The target is small ribosomal subunit protein uS8.

Target sequence: MMMDRIADMLTRIRNAQMAGIERIEMPASKTLLAMAELLKDEGYLGAVKAYNHKGHRFLRVTLRYDDEAKPIIREIKRISKSGRRVYVGADELPRVKNGYGVALISTSQGIMTDKKARSAQVGGEVLCTVF

Starting antibody Fv, numbered sequentially along each chain: VH: QVQLVQSGAEVKKPGASVKVSCKASGYTFTKYYMHWVRQAPGQGLEWMGRIDDGGSYTKYAPRLQDRVTMTRDTSTSTVYMELSSLRSEDTAVYYCARSEEDDPISIAYWGQGTTVTVSS VL: DVVMTQSPLSLPVTLGQPASISCKSSQSLSPGHVVIYLNWFQQRPGQSPRRLIYEVSNRASGVPDRFSGSGSGTDFTLKISRVEAEDVGVYYCMQLQESPPTFGQGTRLEIK

Predicted starting complex, target first:
């Protein structure tokens, strides 16, 4: 199946936040887990857990809301897509919302934020941006 | 070992406020959400709300959201619940309860409870 | 709010016999979900609640294997295979699927 699993995860997060849902589940992968863990570390997600059910791995993420019950994630966009990949060098790493947001970059050293990629002087594929 | 130690019993008059503390030990305080649940005399359990691991997000039961405030202080590993405009029906034992790390909405470990009595 | 209804509300049991407590939700907790967030708590006389079962059927750490949980959809059950004197207390189910979390009204278990 030619499904963009990253786009699917971002859409699930976006839709769940609009509905005020606190937990969502999706099929897991190494990439999705790494991305979700980074979003948790950056304060956008509350918890991330991988678990097995009937021989398949699943990912559970907890969504976060501010004290006015608005989603912590204000905007989440898929950047590099299967039909159009987006790669950047270390000197071309995006700054999201003047540094108030993050970009998730797939590099030779693993998936990391734009800030960490800049510090490590590596470029890569821009997976998504989050604010 | 996880320990949640709550402040002592309180007697309040209607219209006052109460602030109950819950001091945590035996785990990494900044990794877990904290819930508050109360139990009126001879009654069941009522969820009041929770505060996230950093203190930036709180979610309150709709019935109580106008009167309850939850805060945390990382420097003392303590969570607080404040209930204002007290009424006699707020007489209850108030419990703090910690989540699991991988399910911050869960309720896993309970404090010893704090009795709050509201009487004129 | 999801209403959780327990039955029976009072459960006298002969020591060593099994006990079964039902918990029903006002709406399904499992429409297409992998995990069902349904818990059971025990409150012994004069004590704070203690988690027995999480996610329908998982025993919490330190809970004897005579306690088991099952169910799906709207119908959930806590079973005690052989009631012991220390099991006296009130048992609550709680759903954490929908906000706000809600408890059943409790089942008082007593030895007759």
């Amino acid at each position: 199946m030619m499904m963009d699993r990253i786009a699917d995860m971002l859409t699930r997060i976006r839709n769940a936040q609009m509905a005020g849902i606190e937990r969502i589940e999706m099929p897991a992968s190494k990439t999705l887990l790494a991305m979700a863990e980074l979003l948790k570390d950056e304060g956008y997600l509350g918890a991330v857990k991988a678990y097995n059910h009937k021989g398949h791995r699943f990912l559970r993420v907890t969504l976060r809301y501010d004290d006015e019950a608005k989603p912590i994630i204000r905007e989440i966009k898929r950047i590099s897509k299967s039909g159009r990949r987006v790669y950047v060098g270390a000197d071309e790493l995006p700054r999201v919302k003047n540094g108030y947001g993050v970009a998730l970059i797939s590099t030779s050293q693993g998936i990391m934020t734009d800030k960490k990629a800049r510090s490590a002087q590596v470029g890569g594929e821009v997976l998504c941006t989050v604010f | 070992q996880v320990q949640l130690v709550q402040s002592g019993a309180e007697v309040k008059k209607p219209g006052a406020s109460v602030k109950v503390s819950c001091k945590a030990s035996g785990y990494t305080f900044t990794k877990y959400y904290m819930h508050w649940v109360r139990q009126a005399p001879g009654q069941g359990l009522e969820w009041m709300g929770r505060i996230d691991d950093g203190g930036s997000y709180t979610k309150y039961a709709p019935r109580l959201q106008d009167r309850v405030t939850m805060t945390r202080d990382t420097s003392t590993s303590t969570v607080y619940m404040e209930l204002s405009s007290l009424r006699s029906e707020d007489t209850a034992v108030y419990y703090c309860a910690r989540s699991e790390e991988d399910d911050p909405i869960s309720i896993a470990y309970w404090g010893q409870g704090t009795t709050v009595t509201v009487s004129s | 709010d999801v209403v959780m209804t327990q039955s029976p509300l009072s459960l006298p049991v002969t020591l060593g016999q099994p006990a079964s407590i039902s918990c029903k939700s006002s709406q399904s907790l499992s429409p297409g979900h992998v995990v069902i967030y349904l818990n059971w708590f025990q409150q012994r006389p004069g004590q704070s609640p203690r988690r027995l079962i999480y996610e329908v059927s998982n025993r919490a750490s330190g809970v004897p294997d005579r306690f088991s949980g099952s169910g799906s959809g709207t119908d959930f059950t806590l079973k005690i295979s052989r009631v012991e004197a220390e099991d006296v207390g009130v048992y609550y189910c709680m759903q954490l699927q929908e906000s706000p979390p809600t408890f059943g009204q409790g089942t008082r278990l007593e030895i007759k």

All structures and binding outcomes here are computed predictions, not measurements.

What happens with heavy P104L/I105W, when Pro104 rests on target Ala47 and Thr62, and Ile105 on target Glu22 and Arg23? Predicted binding is far weaker. The candidate cannot be placed reliably on the target, so its contacts are unknown. Both side chains grow, and one or both may crowd a closely fitted CDR-H3 loop.

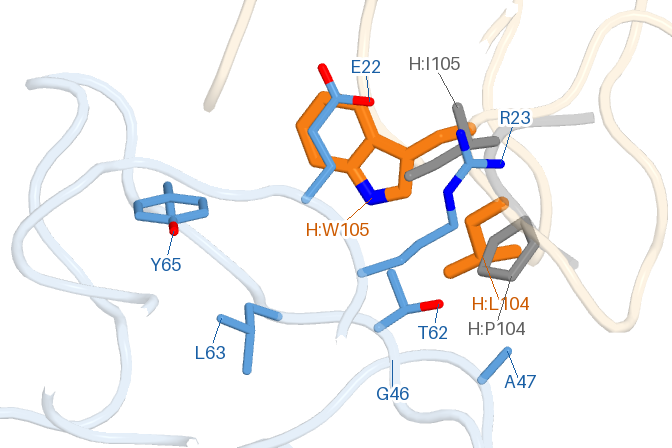
Heavy P104L/I105W is shown near target Glu22, Arg23, Ala47 and Thr62, with old side chains gray, new ones orange and target residues blue. Each close-up shows one of several predicted models, with close polar atoms joined by dashes; the discussion ignores those that don't recur across predictions.

How does light L96Y/S99I fare, given that Leu96 has a backbone hydrogen bond to target Arg23 and Ser99 has no lasting contact? Predicted binding is essentially unchanged, and the parent sequence stays. Tyr96 keeps the bond, which presumably depends little on its side chain, and Ile99 only grazes target Glu22.

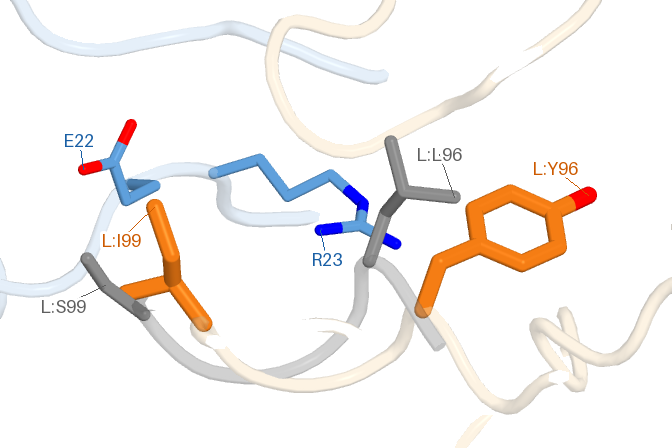
Light L96Y/S99I is shown beside target Glu22 and Arg23.

Heavy Arg50 forms a salt bridge with target Glu22, while heavy Asp103 pairs with target Arg23 and lies against Arg60. What does R50H/D103Y do? It brings a large predicted loss, with no dependable bound structure. Removing two complementary charges is the likely cause, though their shares cannot be separated.

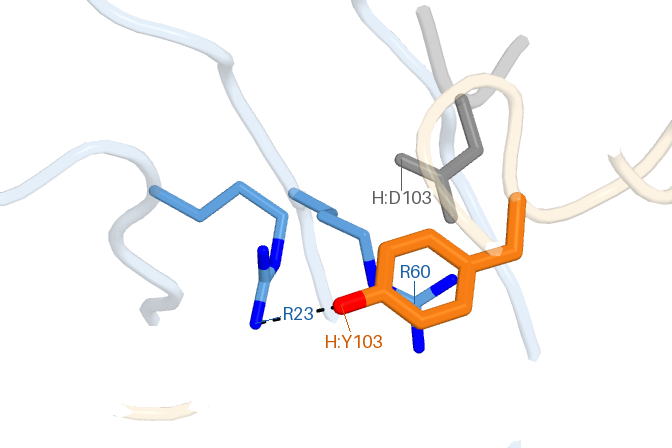
Heavy D103Y is shown with target Arg23 and Arg60.

What about heavy D102W with light Y37K? Asp102 has a salt bridge to target Lys49 and a backbone hydrogen bond to Arg60, and Tyr37 contacts target Arg23 and hydrogen-bonds to Arg60. The pair is computed to be highly unfavorable, and its placement is uncertain. Removing an acid and adding a base probably both clash with this positively charged patch.

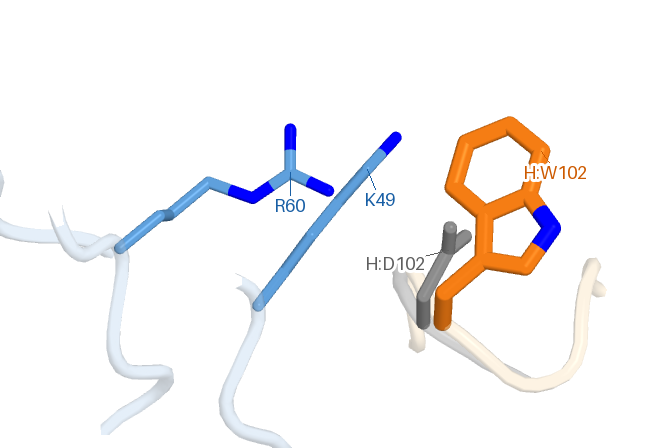
Heavy D102W is overlaid on the parent sequence's pose, near target Lys49 and Arg60.

How does light Y37W alone compare, replacing that same tyrosine beside target Arg23 and Arg60? Predicted binding is weaker. Trp37 lies against target Arg23, Glu25 and Arg60, but the hydrogen bond to Arg60 is gone. This suggests that a larger ring cannot make up for the tyrosine hydroxyl.

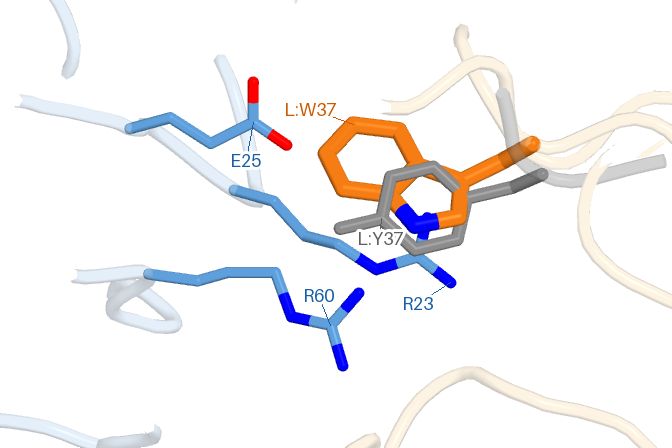
Light Y37W is shown among target Arg23, Glu25 and Arg60.

Heavy Ser56 brushes target Asp66 and Asp67, and heavy Ile105 sits on target Glu22 and Arg23. What follows from S56R/I105L? It is predicted to boost binding and becomes the parent sequence. Leu105 keeps the same partners, while Arg56 makes a backbone-to-backbone hydrogen bond with target Asp67, despite lying near the like-charged Arg64. That bond or a better leucine fit could explain the gain.

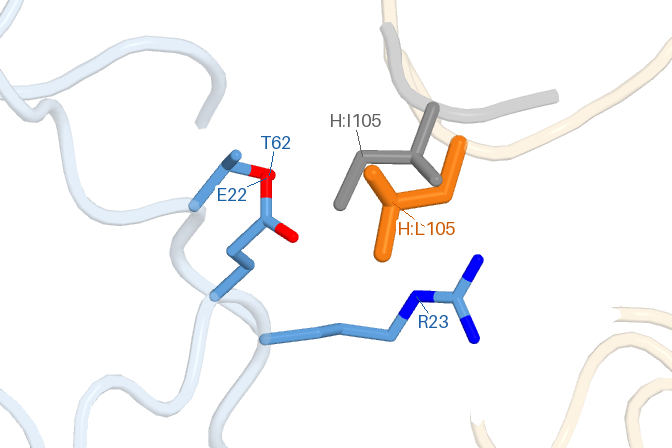
Heavy I105L is shown with target Glu22, Arg23 and Thr62.

What if heavy R56S is combined with light E55D? Arg56 has its backbone bond to target Asp67, and Glu55 a salt bridge to target Arg60. The result is a predicted loss. Ser56 only skims target Arg64 and Asp67, and Asp55 makes no consistent contact. Aspartate may be too short to reach Arg60, although the missing backbone bond could also matter.

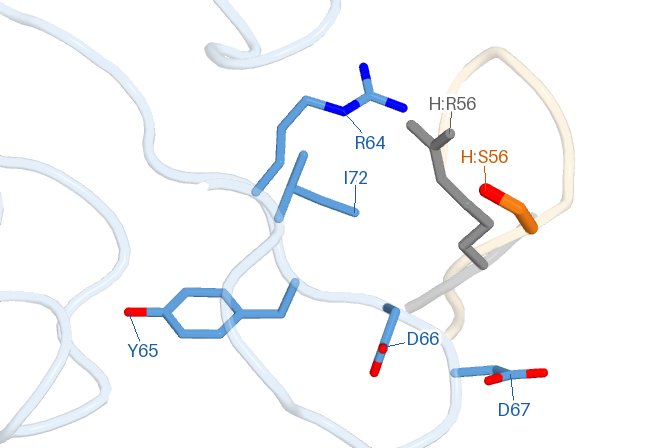
Heavy R56S is shown near target Arg64, Asp66 and Asp67.

Heavy Tyr33 lightly touches target Thr62, and heavy Tyr57 leans on target Tyr65 and Ala69. How does Y33H/Y57F turn out? It is computed to be unfavorable. His33 grazes target Gly46, Phe57 moves to target Arg64 and Ile72, and light Val34 loses target Tyr51. The binder seems to settle differently, and either mutation could be responsible.

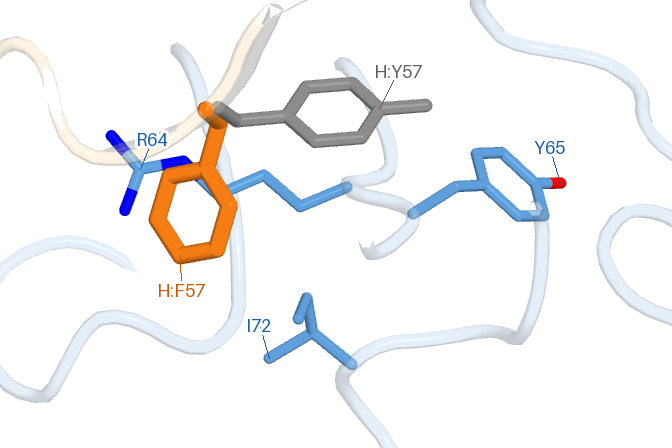
Heavy Y57F is shown with target Arg64, Tyr65 and Ile72, with the earlier binder overlaid on the new pose.

What comes of heavy Y57G with light Y37P? Tyr57 rests on target Tyr65 and Ala69, while Tyr37 contacts target Arg23 and now hydrogen-bonds to both Glu25 and Arg60. The pair is predicted to diminish binding sharply, and no trustworthy complex emerges. Two aromatic surfaces disappear, and glycine and proline may also disturb the backbone.

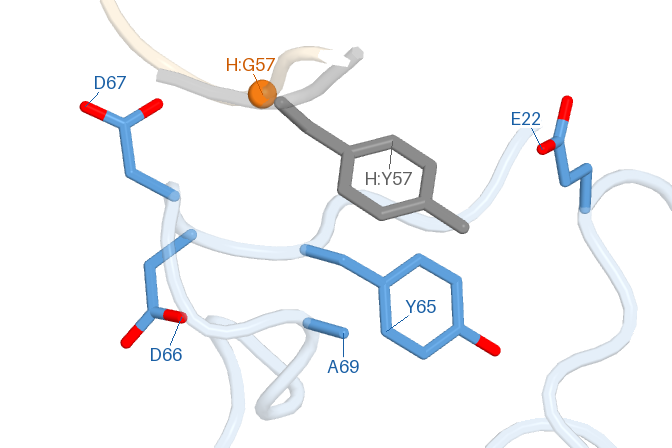
Heavy Y57G is shown near target Glu22, Tyr65 and Ala69.

Light Pro31 has no regular partner, whereas light Val34 has a backbone hydrogen bond to target Glu25 and touches Tyr51, His53 and Phe58. What is the effect of P31G/V34P? Predicted binding is stronger, and both mutations carry forward. Pro34 nestles against target Glu25, His53 and Phe58, with a backbone hydrogen bond to His53, while Gly31 stays out of contact. Proline may suit this aromatic patch, and glycine may help the loop accommodate it.

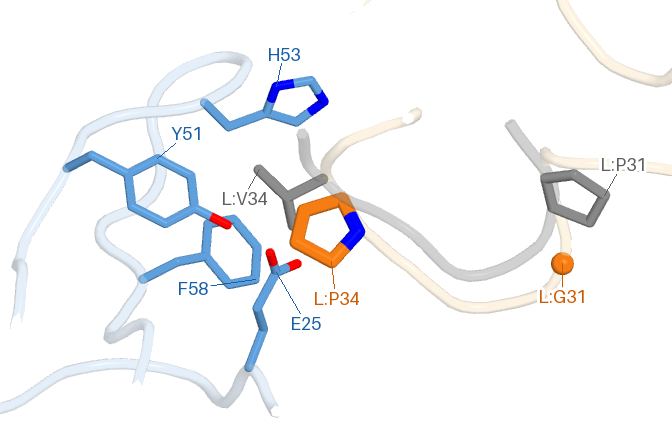
Light P31G/V34P is shown with target Glu25, Tyr51, His53 and Phe58.

Heavy Gly54 makes no persistent contact with the target, so what does G54L do? It is computed to be favorable and joins the parent sequence. Leu54 just reaches target Arg64, a contact too faint to explain the result. An effect on the shape of CDR-H2 is possible.

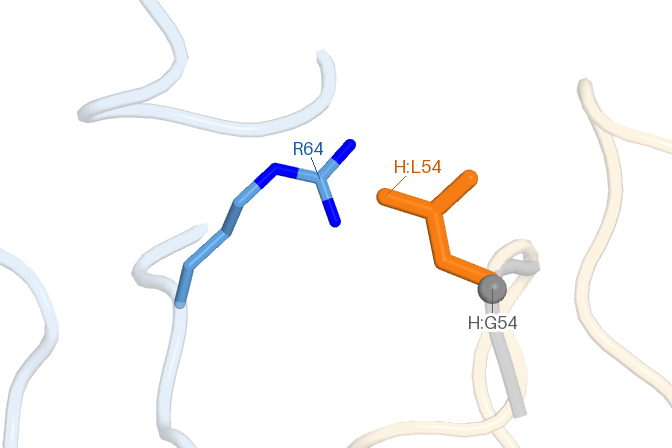
Heavy G54L is shown beside target Arg64.

How does heavy R50S fare, replacing the arginine paired with target Glu22? Predicted binding is much weaker. Ser50 has no stable target contact. Since this mutation comes alone, it points to the salt bridge as an important anchor that a short, neutral side chain cannot supply.

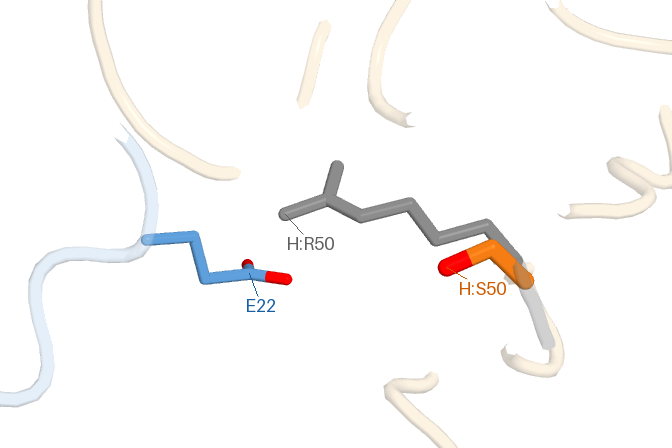
Heavy R50S is shown with target Glu22.

What about heavy D102Q, at the aspartate that pairs with target Lys49 and has a backbone bond to Arg60? The predicted loss is large. Gln102 lies against target Gly46 and Ala47 instead. Heavy Pro104 loses target Ala47, heavy Leu105 loses target Glu22, and light Tyr37 stops resting on target Glu25 while gaining a hydrogen bond to Arg23. Without the negative charge, the loop probably slips out of position.

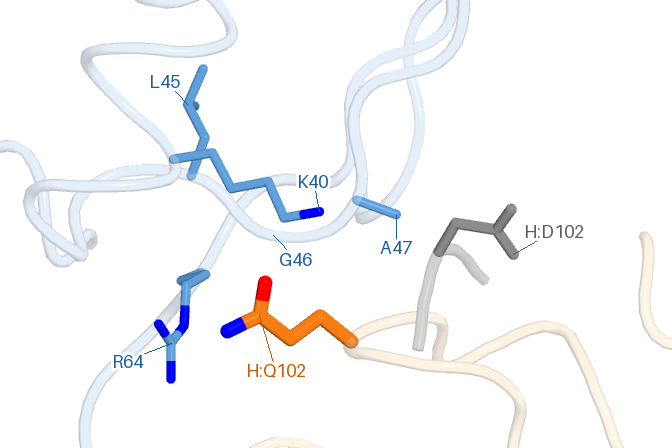
Heavy D102Q is shown near target Gly46 and Ala47, with the earlier binder overlaid on the new pose.

What happens with heavy D102E and light V35L, changing the same aspartate and a valine that touches target Tyr51? The candidate is computed to be about neutral and is not kept. Glu102 retains contact with target Lys49 and the backbone bond to Arg60, though not the salt bridge, and Leu35 still meets target Tyr51. Light Pro34 gains target Tyr51 but loses its His53 bond, and neither it nor light Tyr37 still presses on target Glu25. Negative charge at heavy position 102 may matter more than one exact salt bridge.

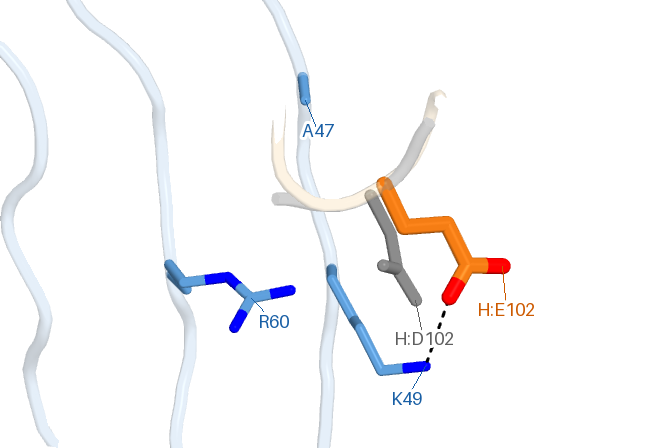
Heavy D102E is shown with target Ala47, Lys49 and Arg60.

How does heavy Y57L with light P34Y compare? Tyr57 now covers target Glu22, Tyr65 and Ala69, and Pro34 fits against target Glu25, His53 and Phe58. The pair is predicted to diminish binding greatly. Leu57 keeps only target Tyr65. Tyr34 makes backbone hydrogen bonds to target Glu25 and His53 but rests only on Phe58. Poorer packing at either or both sites is the likely cause.

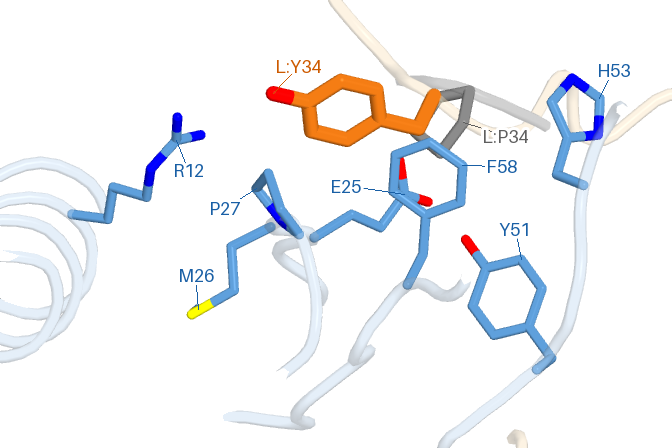
Light P34Y is shown among target Glu25, Tyr51, His53 and Phe58.

The best design overall carries heavy G54L/S56R/I105L and light P31G/V34P. Its interface is modelled with confidence, and its predicted binding is far stronger than that of the starting antibody.

Final sequence: VH: QVQLVQSGAEVKKPGASVKVSCKASGYTFTKYYMHWVRQAPGQGLEWMGRIDDLGRYTKYAPRLQDRVTMTRDTSTSTVYMELSSLRSEDTAVYYCARSEEDDPLSIAYWGQGTTVTVSS VL: DVVMTQSPLSLPVTLGQPASISCKSSQSLSGGHPVIYLNWFQQRPGQSPRRLIYEVSNRASGVPDRFSGSGSGTDFTLKISRVEAEDVGVYYCMQLQESPPTFGQGTRLEIK

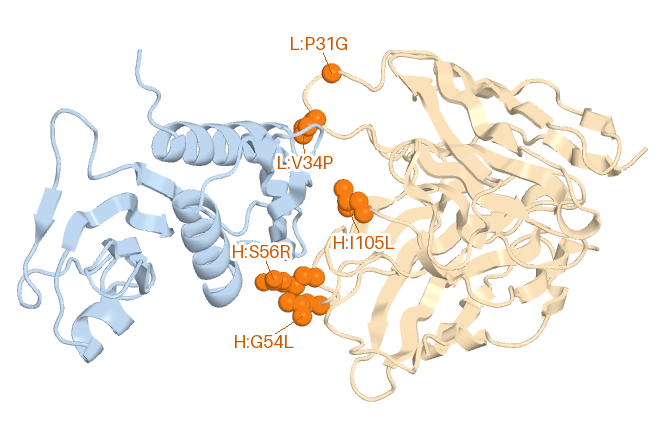
The final complex is shown with the target pale blue, the binder pale orange and side chains that differ from the start as orange spheres.

Against this target, the predictions favor complementary charges. Heavy Arg50 meets target Glu22, and heavy position 102 prefers an acid near target Lys49. Single mutations support both. The final model also pairs heavy Asp103 with target Arg23, light Glu55 with target Arg60, and heavy Asp53 with target Arg64, though none of these is tested alone.

Around those charges, the predictions favor close packing. Light Tyr37 offers a ring and a hydroxyl to target Glu25 and Arg60. On the less certain evidence of paired mutations, heavy Tyr57 suits the target's Tyr65 loop, compact light Pro34 suits target His53 and Phe58, and heavy Pro104 with leucine or isoleucine at 105 fits the CDR-H3 site. Leucine is preferred to glycine at heavy position 54, on the rim. The changes to avoid are neutralizing the charged anchors, replacing the two contact tyrosines, and forcing bulky rings into closely fitted positions.